User: The target is the flagellar biosynthesis regulatory protein FlaF.

Target sequence: MYQFSYADIQTDSVADAKDRERQLLTRSIDMLAAAAAVGHGSMEAAEALHFTNRVWTTFVEDLGSSDNALPKELRANLISIGLWLLREAEDIRQGRTNNFEGLIEVSQIIRDGIQ

Starting binder: SAKEVFEIEKDFFSELDGWGKSLSELYSEYIEHLDKNKDKVDALSDKDRTELLKLHVMHAFELANS

Modelled complex:
């Protein structure tokens, strides 16, 4: 069944997946901006940091997959960004920093670079 | 400085062979690497941490556009 009826949707879904990644980053950015306006230790901050963690966990796992076709050096550098973002988010959650602006700025730059 | 830490992290990731490693393993190895350079990492201000992330992103753009 699966092998006998192939849907062309998978070919088109590459472009849709990139759109979804940009949408996830935009939502993360919007939630982080709202959290920064309210302040650390708020419910908004907890929700934004949790969502951001889920997004970047997924990205890092995808970048580490053997199926990822990106060049080795690019994957390594994007993984380092993801690990930094996860650590920065935990530092904000624990009250060690208040660097929402850094998370927002980096997320914007990466989103804008997705083709 | 942010540049010193960027070069240290670049050295770690240039030798990364992370295929088959879990996120948990990657994160643990990364944290251990930072602990080896704790003095330099702990000296970073919030502004320095943001600059460090931007250095990584600009490097990624250079790699993607090459």

Model: All structures and binding effects discussed here are computed predictions, not laboratory measurements.

User: If the binder carries V41D/D46W/R49Y, what do you anticipate for binding?

Model: A large predicted decline. In the starting binder, V41 grazes target R87, D46 hydrogen-bonds to target T97, and R49 forms salt bridges with target E88 and D91. Losing those polar links may hurt, but the design has no reliable pose to show the cause.

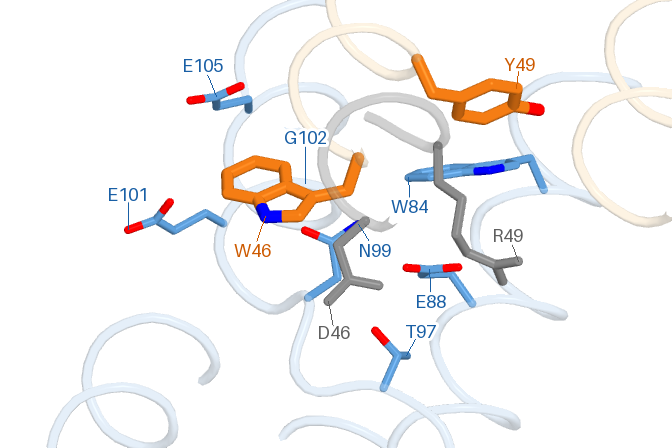
R49Y and D46W near target W84, E88 and T97, with old side chains gray, new ones orange and target residues blue. Dashes in these pictures mark polar contacts in a single prediction; the text goes by what most predictions agree on, which may be fewer bonds.

User: Should A60M go into affinity maturation?

Model: It is optional; predicted binding hardly changes. Alanine only brushes FlaF, while methionine reaches target L78, I81 and I110. Binder V57 loses contact with those isoleucines, however, which may cancel the gain. The starting binder remains the parent.

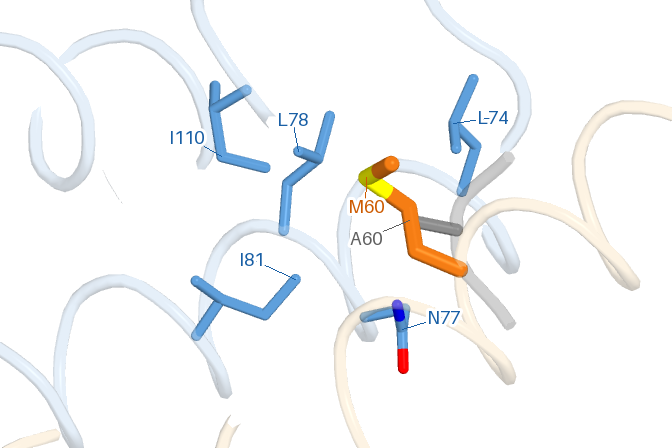
A60M among target L74, N77, L78, I81 and I110.

User: Is FlaF bound less tightly after G18I/W19E/L23A?

Model: No, far more tightly in the prediction, and this becomes the parent. Where glycine has no steady contact, I18 lies against target R75, A76 and I79. E19 replaces tryptophan's packing on target R75 with a salt bridge. A23 keeps target T57 and V60, gives up L86 and gains a backbone hydrogen bond to E61. The smaller residue may let helix 2 settle closer, since binder L26 and Y27 also gain contacts, but no substitution can be credited alone.

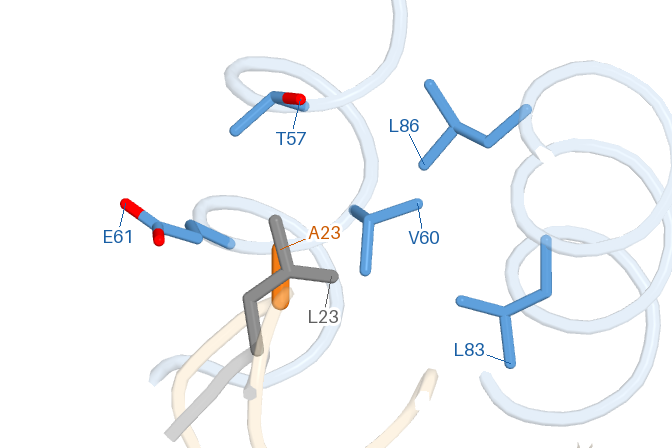
L23A beside target T57, V60, E61 and L86.

User: What does L53G do to the strength of the complex?

Model: It greatly strengthens the modelled complex and is carried forward. Leucine contacts target I81, W84, L85 and V106, whereas glycine scarcely reaches W84 and V106. Binder R49 gains a backbone hydrogen bond to target W84, so removing bulk may let helix 3 sit better against that ring, despite the lost packing.

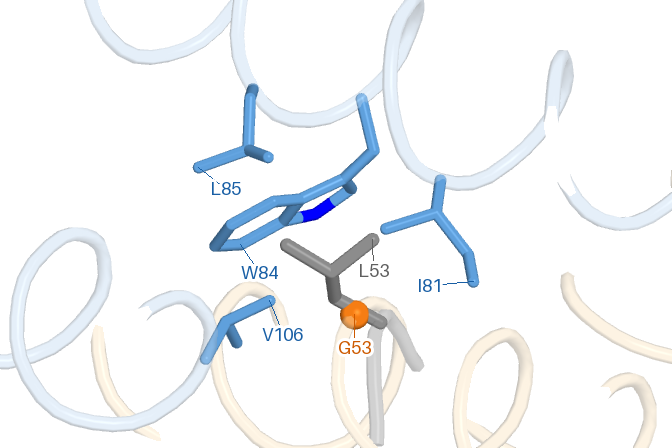
L53G facing target I81, W84, L85 and V106.

User: Suppose the parent acquires L34Q/M58K. Which way does binding move?

Model: Upward, by prediction, and both substitutions are kept. Leucine rests against target R87, while glutamine's amide hydrogen-bonds to it, plausibly a better match for a charged partner. M58 skims target I109, and K58 has no steady contact. Their separate contributions are unknown.

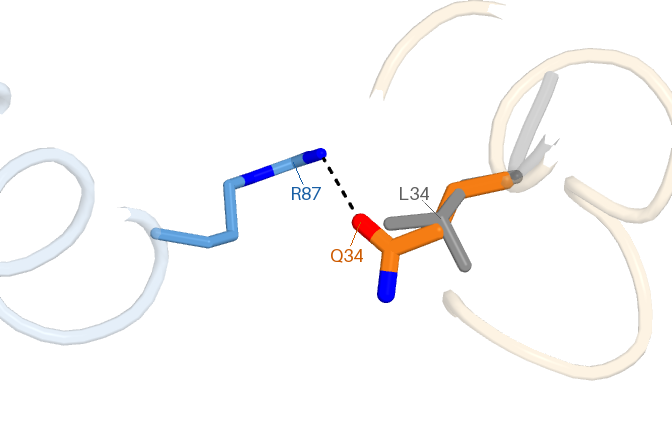
L34Q next to target R87.

User: Any binding benefit from F13L/A60I/F61L?

Model: None; it is a major predicted liability. Binder position 13 loses target L83 and shifts toward A76 and N77. I60 adds target L78, but L61 loses phenylalanine's hold on target I110 and G113. Leucine may lack the reach of these rings.

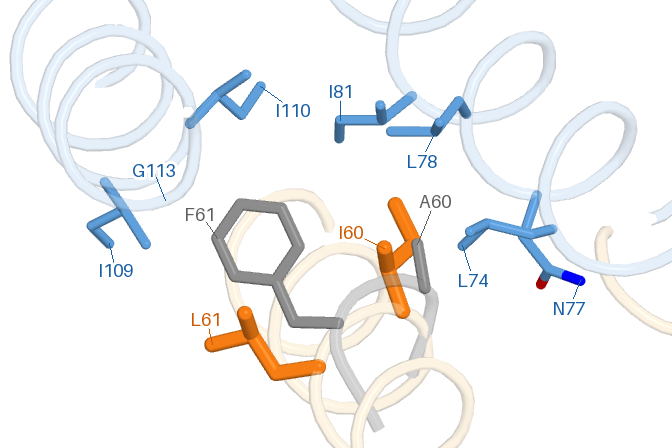
A60I and F61L near target N77, L78, I81, I110 and G113.

User: What would you expect from F13Q/Y30M/I31E?

Model: A decline in predicted binding. Q13 hydrogen-bonds to target N77 and S80 but leaves L83. M30 adds contact with target R87, while E31 loses it despite the complementary charge. Binder H56 also loses its hydrogen bond to target S80, so the new polar contacts may not repay the losses.

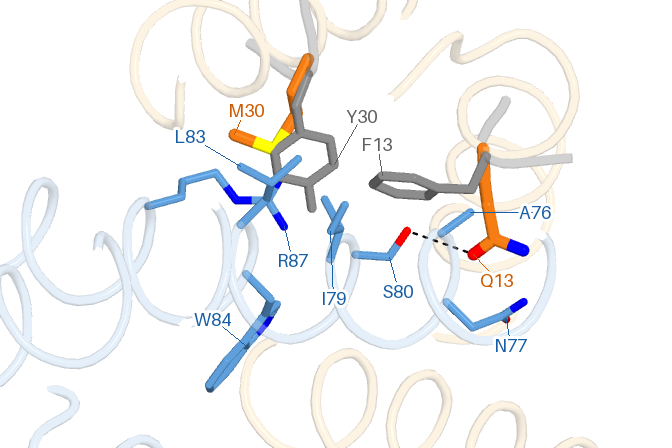
F13Q and Y30M around target N77, S80, L83 and R87.

User: Does A23S belong in affinity maturation?

Model: It is optional; computed binding seems unaffected. Serine is also small and preserves alanine's contacts with target T57, V60 and E61, including the backbone hydrogen bond. The parent keeps alanine.

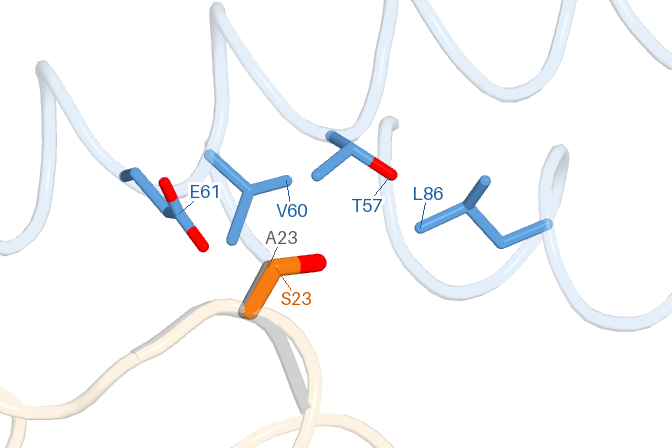
A23S against target T57, V60 and E61.

User: Does T50L/L63W/A64L loosen the hold on FlaF?

Model: Yes, the predicted hold is far looser. T50 hydrogen-bonds to target N99 and sits against G102; leucine lacks the hydroxyl and moves to target E101 and E105. W63 trades target N77 for P71 and L74, while L64 retains little of alanine's contact with L74. The missing bond or the added bulk could be responsible.

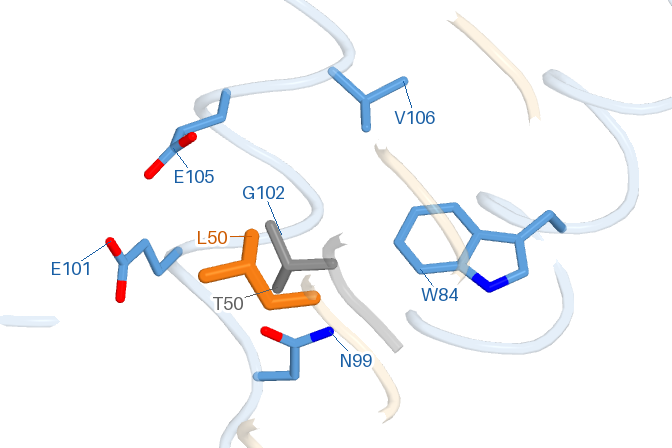
T50L near target N99, E101, G102 and E105.

User: How does I18L/V57A/A60T affect the complex's strength?

Model: Nothing notable is predicted. L18 loses target K72 and A76, and A57 loses target I110. T60 gains target L78 and a hydrogen bond to the N77 backbone, perhaps compensating.

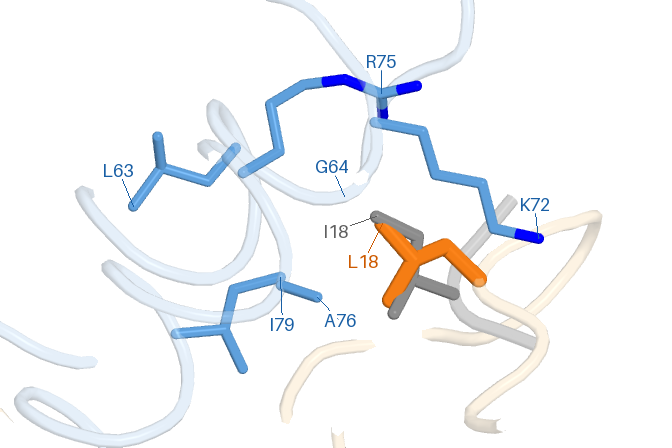
I18L beside target K72, R75, A76 and I79.

User: If the parent takes on Y30S, where does binding go?

Model: Probably nowhere; the prediction stays flat. Tyrosine's packing on target L83 gives way to a serine hydrogen bond with target R87. Binder Q34 loses its own bond to R87, suggesting an even exchange.

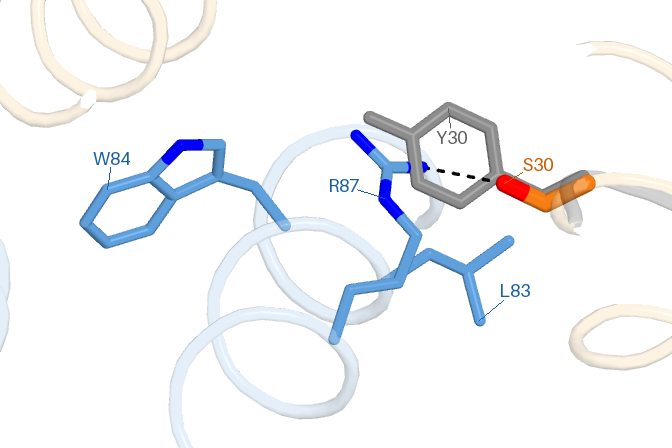
Y30S near target L83, W84 and R87.

User: Is anything gained with R49Y/H59T/L63V?

Model: Neither benefit nor harm is predicted. Y49 loses arginine's salt bridges but packs against target W84 and keeps the backbone hydrogen bond to it. T59 nearly loses target N77, and V63 exchanges it for target L74. Tolerance of R49Y here points toward V41D or D46W in the first design's decline, though the parent differs.

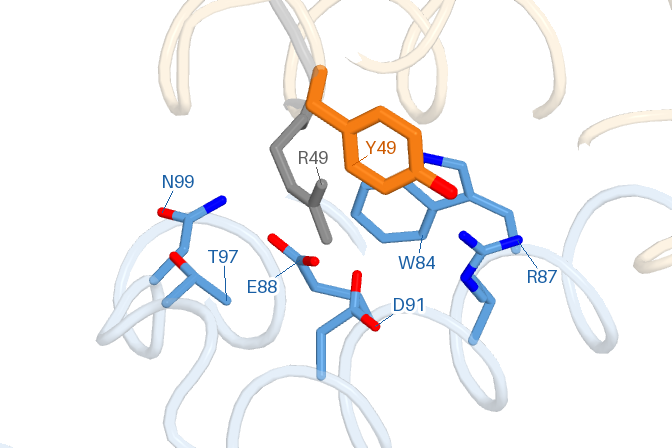
R49Y among target W84, E88 and D91.

User: What outcome do you anticipate for I31V?

Model: Essentially no change in predicted binding. Valine is one carbon smaller but still meets target R87, as isoleucine does.

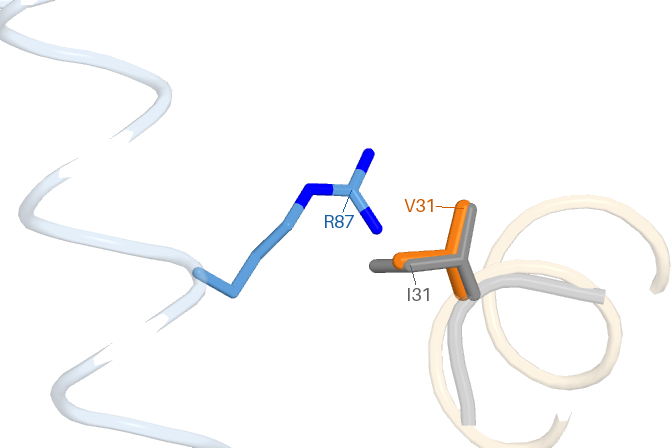
I31V alongside target R87.

User: Is I18Q/H59N worth including in affinity maturation?

Model: It is optional, with similar binding expected. Q18 loses target R75 and A76 but keeps I79, adds G64 and hydrogen-bonds to the K72 backbone. N59 replaces histidine's packing on target N77 with a hydrogen bond. Polar contacts apparently can stand in here.

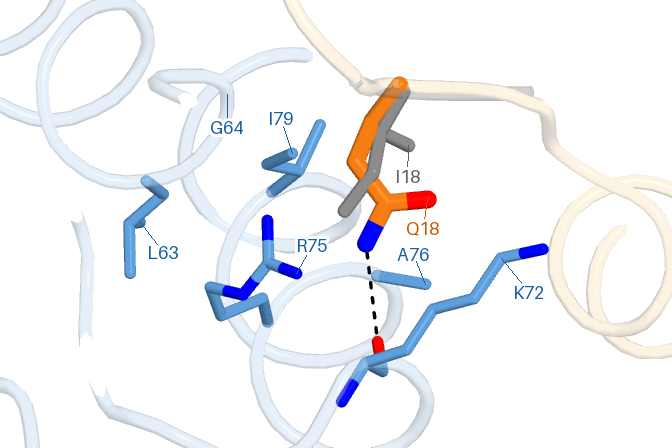
I18Q near target G64, K72 and I79.

User: Is the target held less tightly after Y27F?

Model: No, about equally tightly in the model. Either ring lies against target L83, L86 and R87, so the hydroxyl appears dispensable.

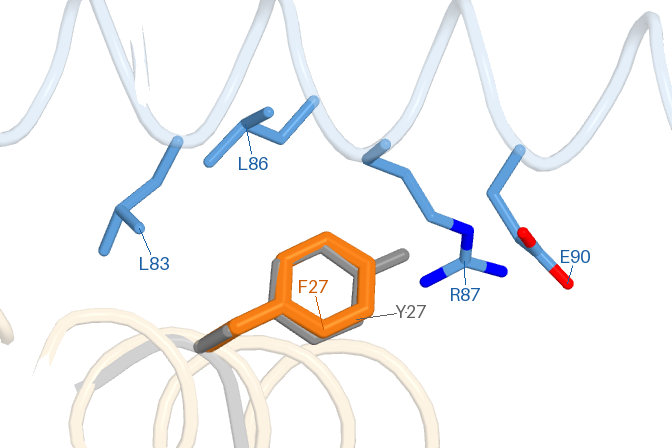
Y27F against target L83, L86 and R87.

User: What does E19D/R49K/L63I do to binding strength?

Model: Little, according to the prediction. D19 retains the salt bridge to target R75. K49 keeps the bridge to target D91 but loses the one to E88, and I63 adds target L74 to E73 and N77. Conserving charge and hydrophobic character probably limits the effect.

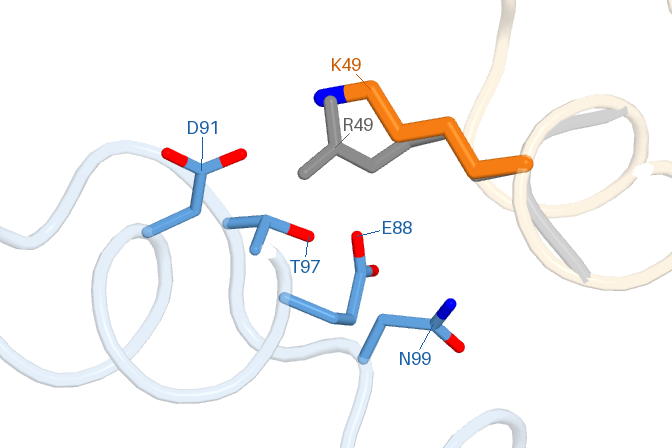
R49K beside target E88 and D91.

User: Which direction does binding take if the parent acquires F13D/L26F/L63R?

Model: Sharply downward, by prediction. F26 adds target V60 and G64, and R63 loses target N77 but forms a salt bridge with E73. D13 replaces aromatic packing on target S80 and L83 with a hydrogen bond to S80, while binder H56 loses its own. Placing a charge by this hydrophobic patch may be costly, though that effect is not isolated.

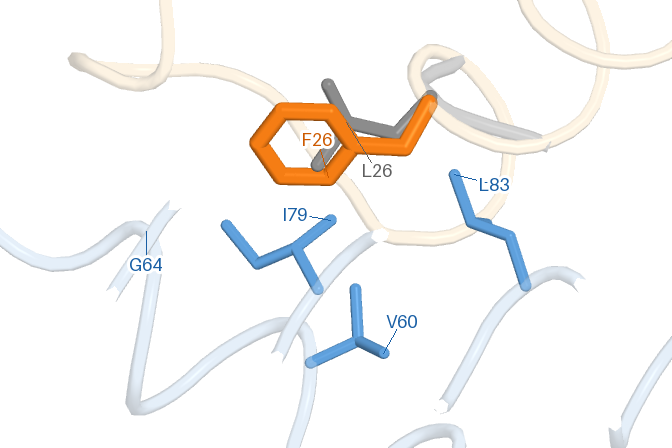
L26F among target V60, G64, I79 and L83.

User: Does L26M/Y30M/L63M bring any binding benefit?

Model: No predicted benefit, and no harm. M26 keeps target I79 but loses L83, M30 keeps L83 and adds target R87, and M63 adds target L74. Flexible methionines seem to cover much the same surface.

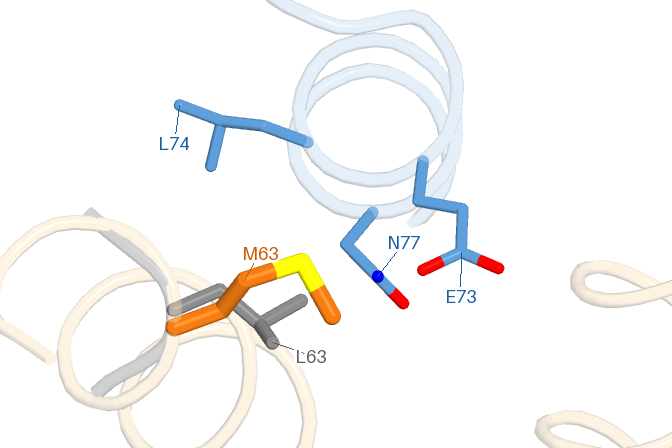
L63M near target E73, L74 and N77.

User: Which design is best overall, and what does FlaF want from a binder?

Model: The parent carrying G18I/W19E/L23A/L34Q/L53G/M58K, which is predicted to bind far better than the starting design.

Final binder: SAKEVFEIEKDFFSELDIEGKSASELYSEYIEHQDKNKDKVDALSDKDRTELGKLHVKHAFELANS

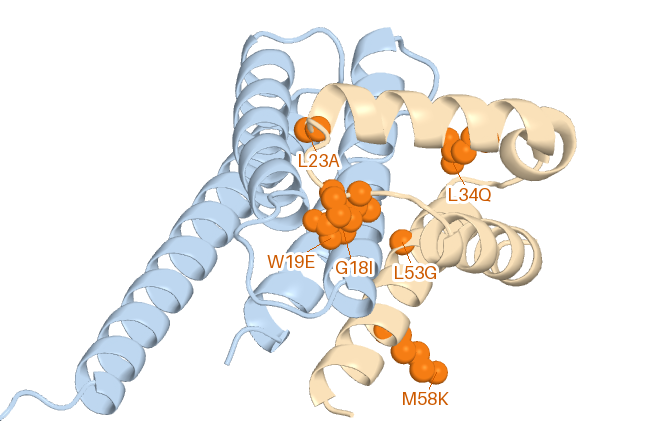
The whole final complex, with the target pale blue, the binder pale orange and side chains that differ from the start as orange spheres.

In the binder's loop and helix 2, the predictions favor a side chain at 18 that reaches target I79, an acid at 19 for target R75, and a small residue at 23 beside target E61, although these arrive together. Either tyrosine or phenylalanine at 27 covers target L83 and L86, and glutamine at 34 appears to suit target R87.

In helix 3, the clearest single preference is glycine over leucine at 53, opposite target W84. Binder position 49 accepts arginine, lysine or tyrosine in that setting, each keeping the backbone hydrogen bond to W84.

The predictions also favor retaining binder F13 against target S80 and L83, T50 against target N99, and F61 against target I110. Every design replacing one of them fares worse, though always alongside other substitutions. With the same caution, avoid combining V41D with D46W, or adding bulk at both 63 and 64.